Engineer: The target is the mycothiol-dependent maleylpyruvate isomerase metal-binding domain-containing protein from Actinomycetota.

Target sequence: MPELIDLHATAMGEFDRRVRAVGTADWGRPTPCRDWDVHDLVDHLVTEQLWVPHLLSGGRVRDLAEDLAGDNLGEEPAATWAIASREARLAWLSPGALERTVHLSMGDAPGEHYLWEMTFDLAVHAWDLARAVGADERLDPGLVAELRVWTGDRPLGPAPMFEAPAAVPDGASPQDRLLALTGRTP

Starting minibinder: MKKRRKKRKLDLDDKELEKLLQILFQNPTFDPSDLKEMKEYFREKGASFDSLEETFQEFYEEVSEEKK

The predicted pose of the binder on its target:
């Protein structure tokens, strides 16, 4: 049975592999995230990693929001991603990270909850990035299986703030079923 | 801490504000098409960097009530 911290490593690898596949001409390509090109998507994930050490140390969103509001990807996107993701991973591996109280935008939660959400975010956005650049869209089957257990096929939040789940065709794969919960049509 | 921080205005352009609001969700199911309404709400409320979480939670509650 995989530990959550190991599932996170798998999800991080899925996104990292697709970042490495982005060619110089790809950064302006659209993604399945409406209104985001590849640059916007990778910048979003970089920014998410930059929040991790701060929140795990007991910080609040308001402490860094101004500093992180702009473009955090810059002119060296692959290097920026590599550094941000490594620093976030180190913070997650620190003793007690999963048990700490973190101050999230929707309220306080244990670090474990934050790690599940980060793992889910990395996996789904790995698929978005793969779709955008024509890379392999298949995610690790074990990761997909565990994320489906975690989500429980339930809506992730109320409309209009969260996309309604997409219809699932007969015979859809486990991955297609997971992505459909997010409103994506694989 | 006894010292009160100065209220910091959200002096961000629309793109920067939309990016910040997307980060507040920390969830891949967020629908970016709803950002216009949230952005307008934050502007009308005069939100600051110190009131981000409160303003976000108020917006969430109001959207939930409007669906009744």
């Amino acid at each position: 049975m995989p530990e959550l911290i190991d599932l996170h490593a798998t999800a991080m690898g899925e996104f990292d592999r697709r970042v490495r596949a982005v060619g110089t001409a790809d950064w302006g390509r659209p993604t399945p995230c409406r209104d985001w090109d590849v640059h916007d998507l990778v910048d979003h994930l970089v920014t998410e990693q930059l929040w991790v050490p701060h929140l795990l140390s007991g910080g609040r969103v308001r402490d860094l929001a101004e500093d992180l509001a702009g473009d955090n990807l810059g002119e060296e996107p692959a290097a920026t991603w590599a550094i941000a993701s490594r620093e976030a991973r180190l913070a997650w591996l620190s003793p007690g990270a999963l048990e700490r109280t973190v101050h999230l935008s929707m309220g306080d939660a244990p670090g474990e909850h934050y790690l599940w959400e980060m793992t889910f975010d990395l996996a789904v956005h790995a698929w978005d990035l793969a779709r955008a650049v024509g890379a392999d869209e298949r995610l690790d089957p074990g990761l997909v299986a565990e994320l489906r257990v975690w989500t429980g096929d339930r809506p992730l939040g109320p409309a209009p703030m969260f996309e309604a789940p997409a219809a699932v065709p007969d015979g859809a794969s486990p991955q297609d079923r997971l992505l459909a919960l997010t409103g994506r049509t694989p | 801490m006894k010292k009160r921080r100065k209220k910091r205005k959200l002096d961000l352009d629309d793109k920067e504000l939309e990016k910040l609001l997307q980060i507040l969700f920390q969830n891949p199911t967020f629908d970016p098409s709803d950002l216009k309404e949230m952005k307008e709400y934050f502007r009308e409320k005069g939100a600051s960097f110190d009131s981000l979480e409160e303003t976000f939670q108020e917006f969430y509650e109001e959207v939930s009530e409007e669906k009744k």

Analyst: All structures and outcomes here are computed predictions about the binding interface, not measurements.

Engineer: How do the binder mutations L24M and T29S alter the interaction?

Analyst: The predicted interaction is greatly enhanced, and this design becomes the parent. Met24, in helix 1, keeps leucine's contacts with target Ser105 and also reaches Val61. Loop residue Ser29 preserves threonine's packing and its backbone hydrogen bond with target Glu163. The added hydrophobic contact may help, but neither mutation can be credited alone.

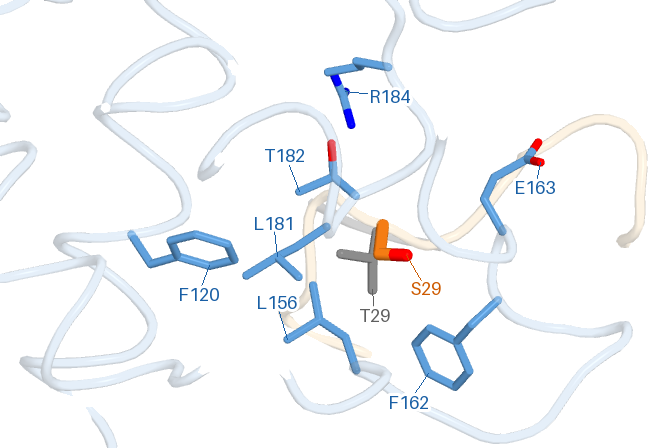
T29S near target Leu156, Glu163 and Thr182, with the old side chain gray, the new one orange and target residues blue. These views use one predicted model apiece and draw its polar contacts as dashes; only those that persist from model to model count as bonds in the text.

Engineer: How does binding shift, if at all, with R4V, R8L, F56I and Y60H?

Analyst: Predicted binding shifts sharply downward, with no reliable bound arrangement. In the parent, the loop arginines form salt bridges with target Asp67 and Glu66, and both helix 3 aromatics rest on target Met106. Losing either the charges or the bulk could be responsible.

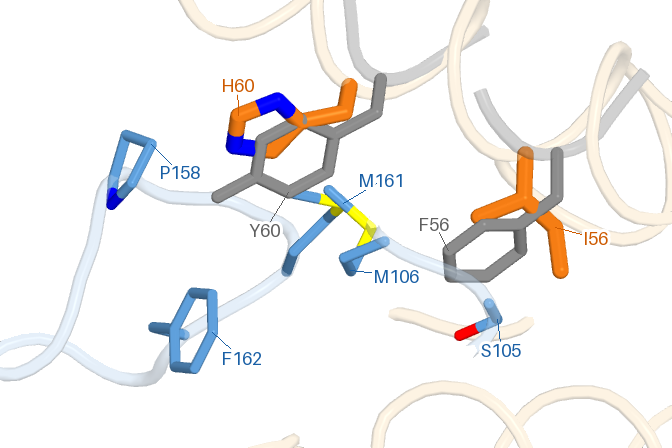
Y60H and F56I near target Met106, Pro158 and Met161.

Engineer: Which way do R4N, R8E, P28F and L52F move affinity?

Analyst: Downward; predicted affinity drops steeply. Both arginine salt bridges disappear. The binder's loop residue Pro28 sits against target Phe120, Asp121, Val124 and His125, whereas Phe28 lies against Met106 instead. In helix 3, Phe52 gains packing with target Val61 and Ala65, evidently too little to compensate.

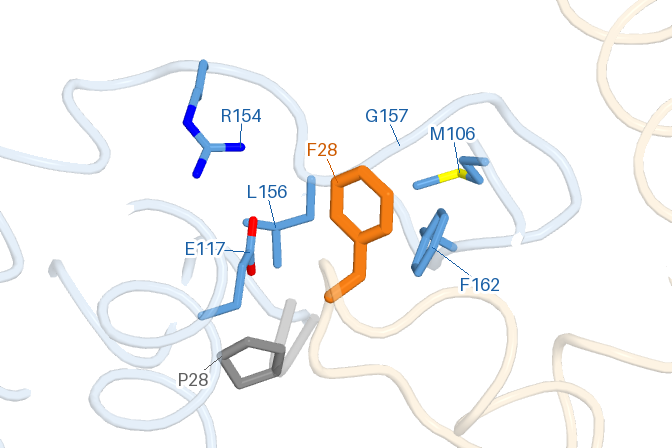
P28F, with the old binder overlaid on the new pose, near target Met106, Leu156 and Phe162.

Engineer: What does Q26M do to the interaction?

Analyst: It leaves the modelled interaction essentially unaltered, so the parent stays. Loop residue Gln26 only grazes target Tyr114 and Glu117, while methionine packs against them. Losses elsewhere, including the salt bridge from binder Lys15 to target Asp40, may cancel that gain.

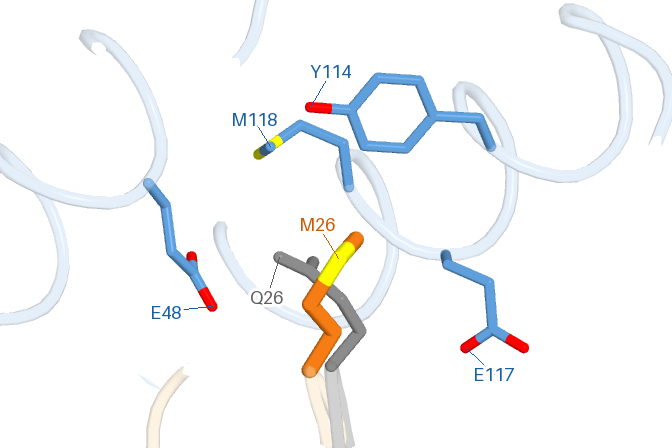
Q26M near target Glu48, Tyr114 and Glu117.

Engineer: Does binding shift with L52E?

Analyst: It is predicted to shift far downward, and no convincing complex emerges. Leu52, in helix 3, only brushes target Ala65, so lost contacts explain little. Glutamate might disturb the binder's own packing or be repelled by target Glu66 and Asp67.

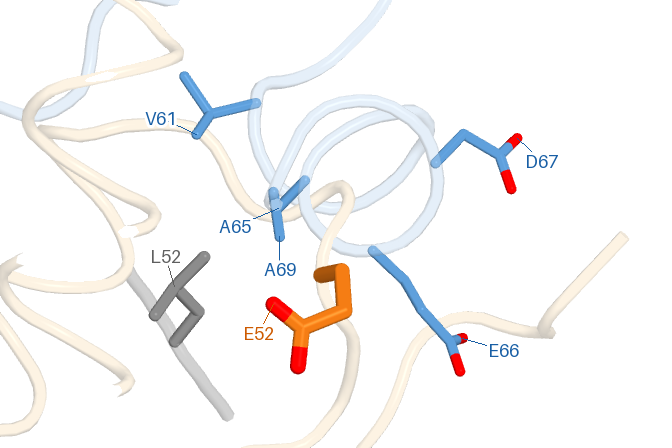
L52E overlaid on the parent's pose, near target Ala65, Glu66 and Asp67.

Engineer: In which direction do E16I, Q22T, S29Y and Y60L take affinity?

Analyst: Downward; computed affinity falls a long way, and the binder has no clear position on the target. In the parent's helix 1, Glu16 grazes target Ala69 and Gly70, and Gln22 rests on target Trp36. Binder Ser29 fits against target Leu156 and Thr182, where tyrosine may be too bulky, and Y60L removes a ring from target Met106, Pro158 and Met161. Any of the four mutations could contribute.

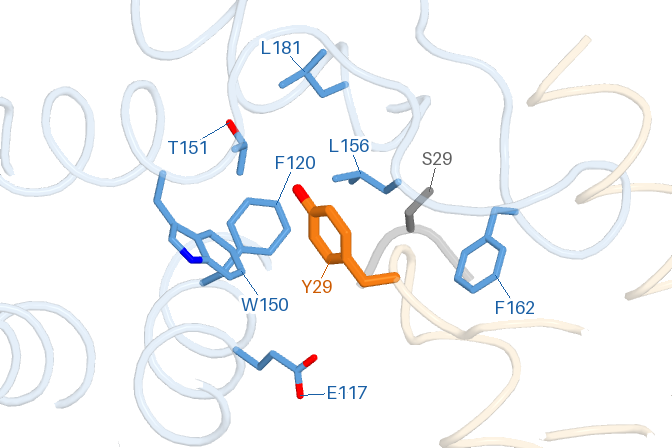
S29Y overlaid on the parent's pose, near target Phe120, Leu156 and Phe162.

Engineer: How does I23D alter the interaction?

Analyst: The interaction is diminished by a large predicted margin, with no dependable pose. Ile23, in helix 1, lies against target His44, Thr47 and Trp51. Aspartate offers less packing surface and probably brings an unwelcome negative charge near target Glu48.

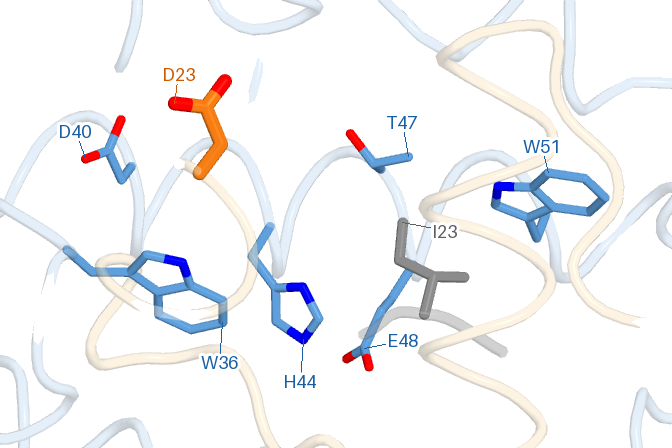
I23D overlaid on the parent's pose, near target His44, Thr47, Glu48 and Trp51.

Engineer: Can you tell me how binding shifts with M24R and Y60A?

Analyst: Computed binding shifts far downward, and the binder's placement becomes uncertain. In the parent, Met24 touches target Val61 and Ser105, while Tyr60 covers target Met106, Pro158 and Met161. Adding charge at one site and removing a ring at the other could each spoil hydrophobic packing.

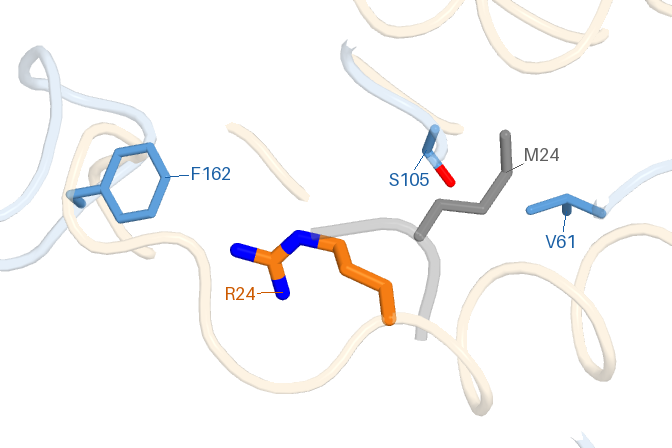
M24R overlaid on the parent's pose, near target Val61, Ser105 and Phe162.

Engineer: Which way does D34I move affinity?

Analyst: Upward; predicted affinity rises strongly, making this the new parent. Asp34, in helix 2, sits close to the like charge of target Glu163. Isoleucine removes that charge and packs against target Pro160 and Met161, while binder Asp31 gains a backbone hydrogen bond with Met161. Both reduced repulsion and new hydrophobic contact probably contribute.

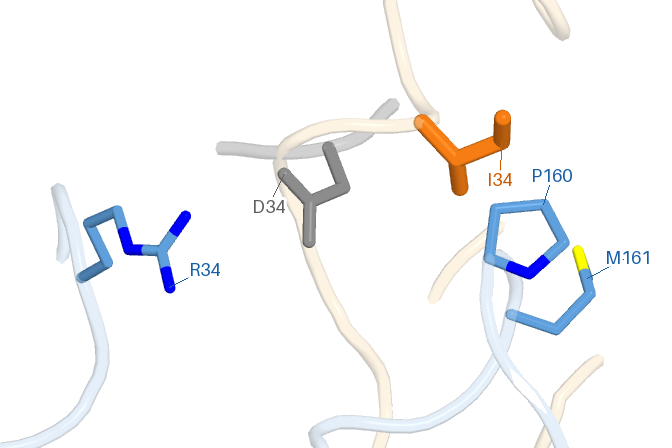
D34I near target Arg34, Pro160 and Met161.

Engineer: How does I23K affect the interaction?

Analyst: It leaves the predicted interaction about unchanged, and Ile23 stays. Lysine trades packing against target His44 and Trp51 for a salt bridge with Asp43 and hydrogen bonds, including to Thr47. Binder Lys19 meanwhile loses its hold on that threonine. This acidic neighborhood seems to tolerate positive charge much better than negative.

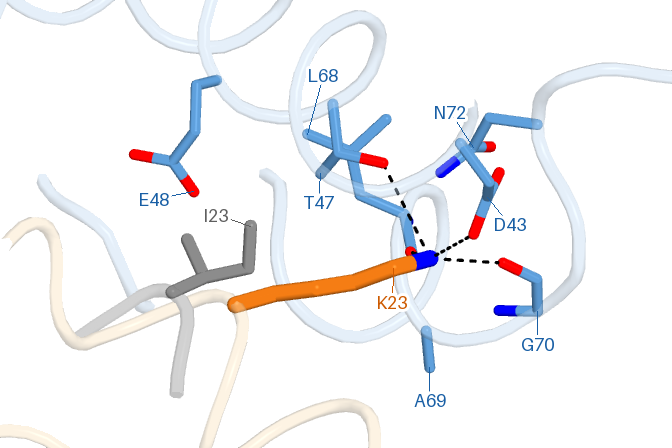
I23K near target Asp43, Thr47, Leu68 and Gly70.

Engineer: What shift in binding, if any, comes with F56W?

Analyst: Predicted binding hardly shifts, so Phe56 is retained. Tryptophan keeps this helix 3 position against target Met106 and also reaches Met161, but binder Gln57 loses its Met106 contact. The larger ring appears to fit without net benefit.

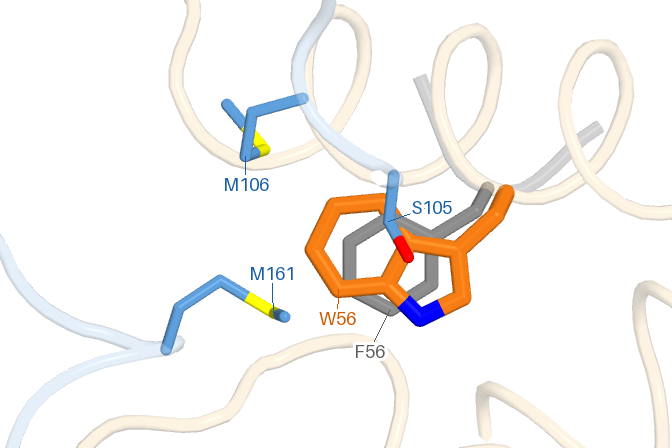
F56W near target Ser105, Met106 and Met161.

Engineer: Where does Y60K send affinity?

Analyst: Downward; modelled affinity drops. In this parent, Tyr60 spans target Met106, Met161 and Phe162, while lysine touches only Met106. A broad ring probably covers this hydrophobic patch better than a slender, charged chain.

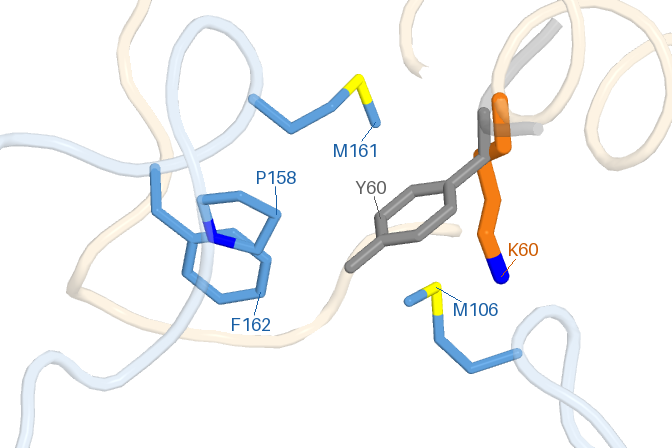
Y60K near target Met106, Met161 and Phe162.

Engineer: How do Q22I and F30S change the interaction?

Analyst: The interaction is expected to be greatly diminished, with no trustworthy pose. The parent's Gln22, in helix 1, rests on target Trp36, while its loop residue Phe30 only skims target Met161 and Glu163. Phe30 might support the loop's shape, but the two effects cannot be separated.

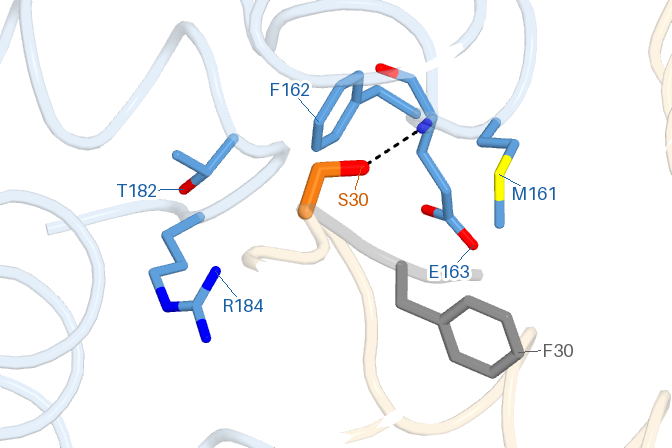
F30S near target Met161, Phe162 and Glu163.

Engineer: Does binding shift with M24S, F25Y, I34V and F49R?

Analyst: It shifts far downward in the prediction. Ser24 loses target Val61, Val34 loses target Pro160, and Tyr25 exchanges target Phe162 for Met106. Loop residue Arg49 replaces packing against target Ala65 and Glu66 with hydrogen bonds to the backbone of Arg62 and Asp63. Thinner hydrophobic contact overall is a plausible cause.

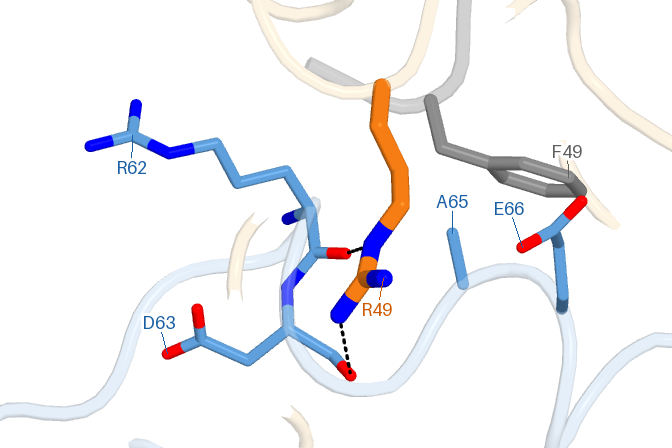
F49R near target Arg62, Asp63, Ala65 and Glu66.

Engineer: In which direction do F30G and P32V move affinity?

Analyst: Downward; computed affinity drops sharply, leaving no well-defined complex. The parent's Pro32, in helix 2, leans on target Arg34, and its Phe30 makes only glancing contact. Adding glycine and removing proline may loosen the backbone here.

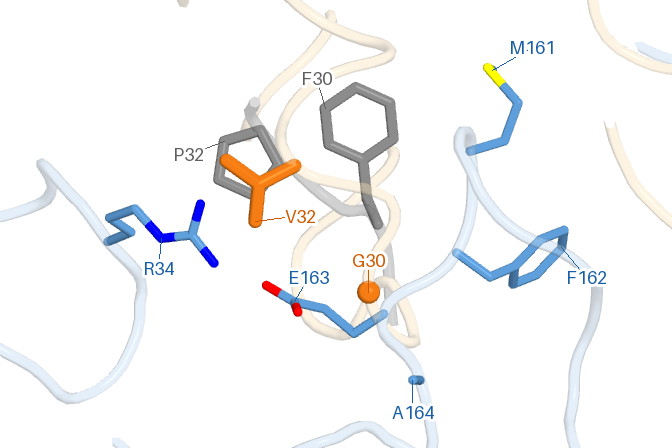
P32V and F30G overlaid on the parent's pose, near target Arg34, Met161 and Glu163.

Engineer: What does E53R do to the interaction?

Analyst: The modelled interaction is greatly diminished. Glu53, in helix 3, forms a salt bridge with target Arg62 and hydrogen bonds to the backbone of Val61 and Arg62. Arginine instead pairs with target Asp108 and sits near the like charge of Arg60, apparently a poor exchange.

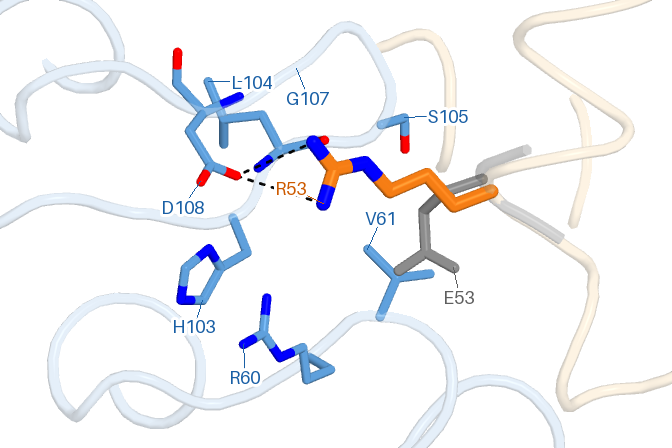
E53R near target Arg60, Val61 and Asp108.

Engineer: How does binding shift with E53Q and V63I?

Analyst: Predicted binding shifts steeply downward. Gln53 leaves target Val61 and Arg62 for Leu104 and Ser105. Further along helix 3, Ile63 keeps target Pro160 but loses Met161. This fits a need for glutamate at binder position 53, though V63I may share the blame.

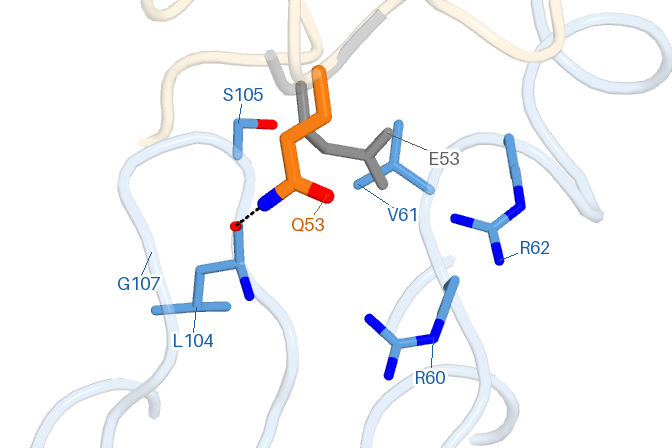
E53Q near target Arg62, Leu104 and Ser105.

Engineer: Which way do I23F, N27G, P32K and Q57R take affinity?

Analyst: Upward; predicted affinity rises, and these mutations are kept. Phe23 retains target Trp51 and trades His44 and Thr47 for Val61. Lys32 adds packing with target Trp36 and a hydrogen bond to Arg34's backbone. Arg57, in helix 3, adds one to target Leu104's backbone. Loop residue Gly27, like the asparagine before it, makes little contact. No single mutation can be credited.

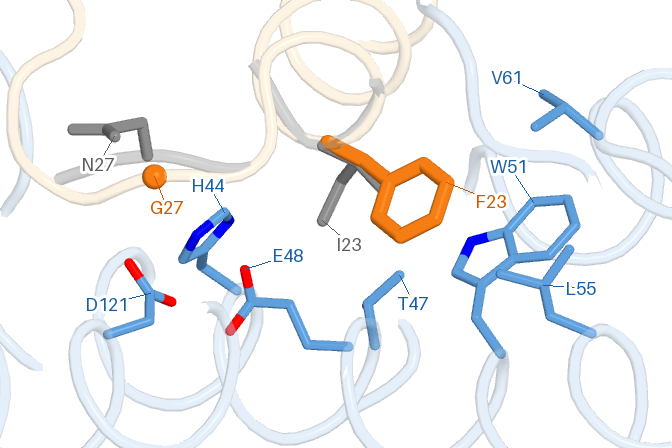
I23F and N27G near target Trp51, Val61 and Asp121.

Engineer: Which design is best overall, and what does this target want?

Analyst: That last design, carrying I23F, L24M, N27G, T29S, P32K, D34I and Q57R, is predicted to bind far better than the start.

Final sequence: MKKRRKKRKLDLDDKELEKLLQFMFQGPSFDKSILKEMKEYFREKGASFDSLEETFREFYEEVSEEKK

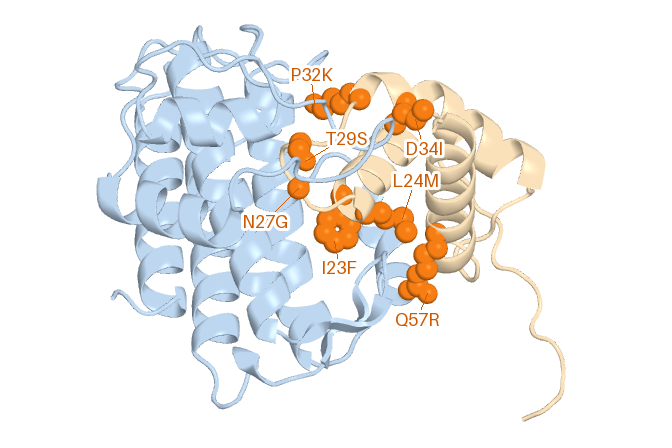
The final complex, with the target pale blue, the binder pale orange and side chains that differ from the start as orange spheres.

The predictions favor hydrophobic cover over target Met106, Pro160, Met161 and Phe162, supplied by binder Ile34 and aromatics at 25, 56 and 60. They also favor binder Glu53 opposite target Arg62, and designs with binder Met24 against target Val61. Binder position 23 accepts a sizeable hydrophobic residue or lysine. Keeping the binder's Pro28, Phe30 and a small residue at 29 looks prudent, although that evidence comes from combined mutations.

On the binder, the predictions disfavor acidic residues at 23, 34 and 52, arginine at 53, and lysine in place of the ring at 60. Extra contacts alone, as with Met26 or Trp56, need not improve predicted binding.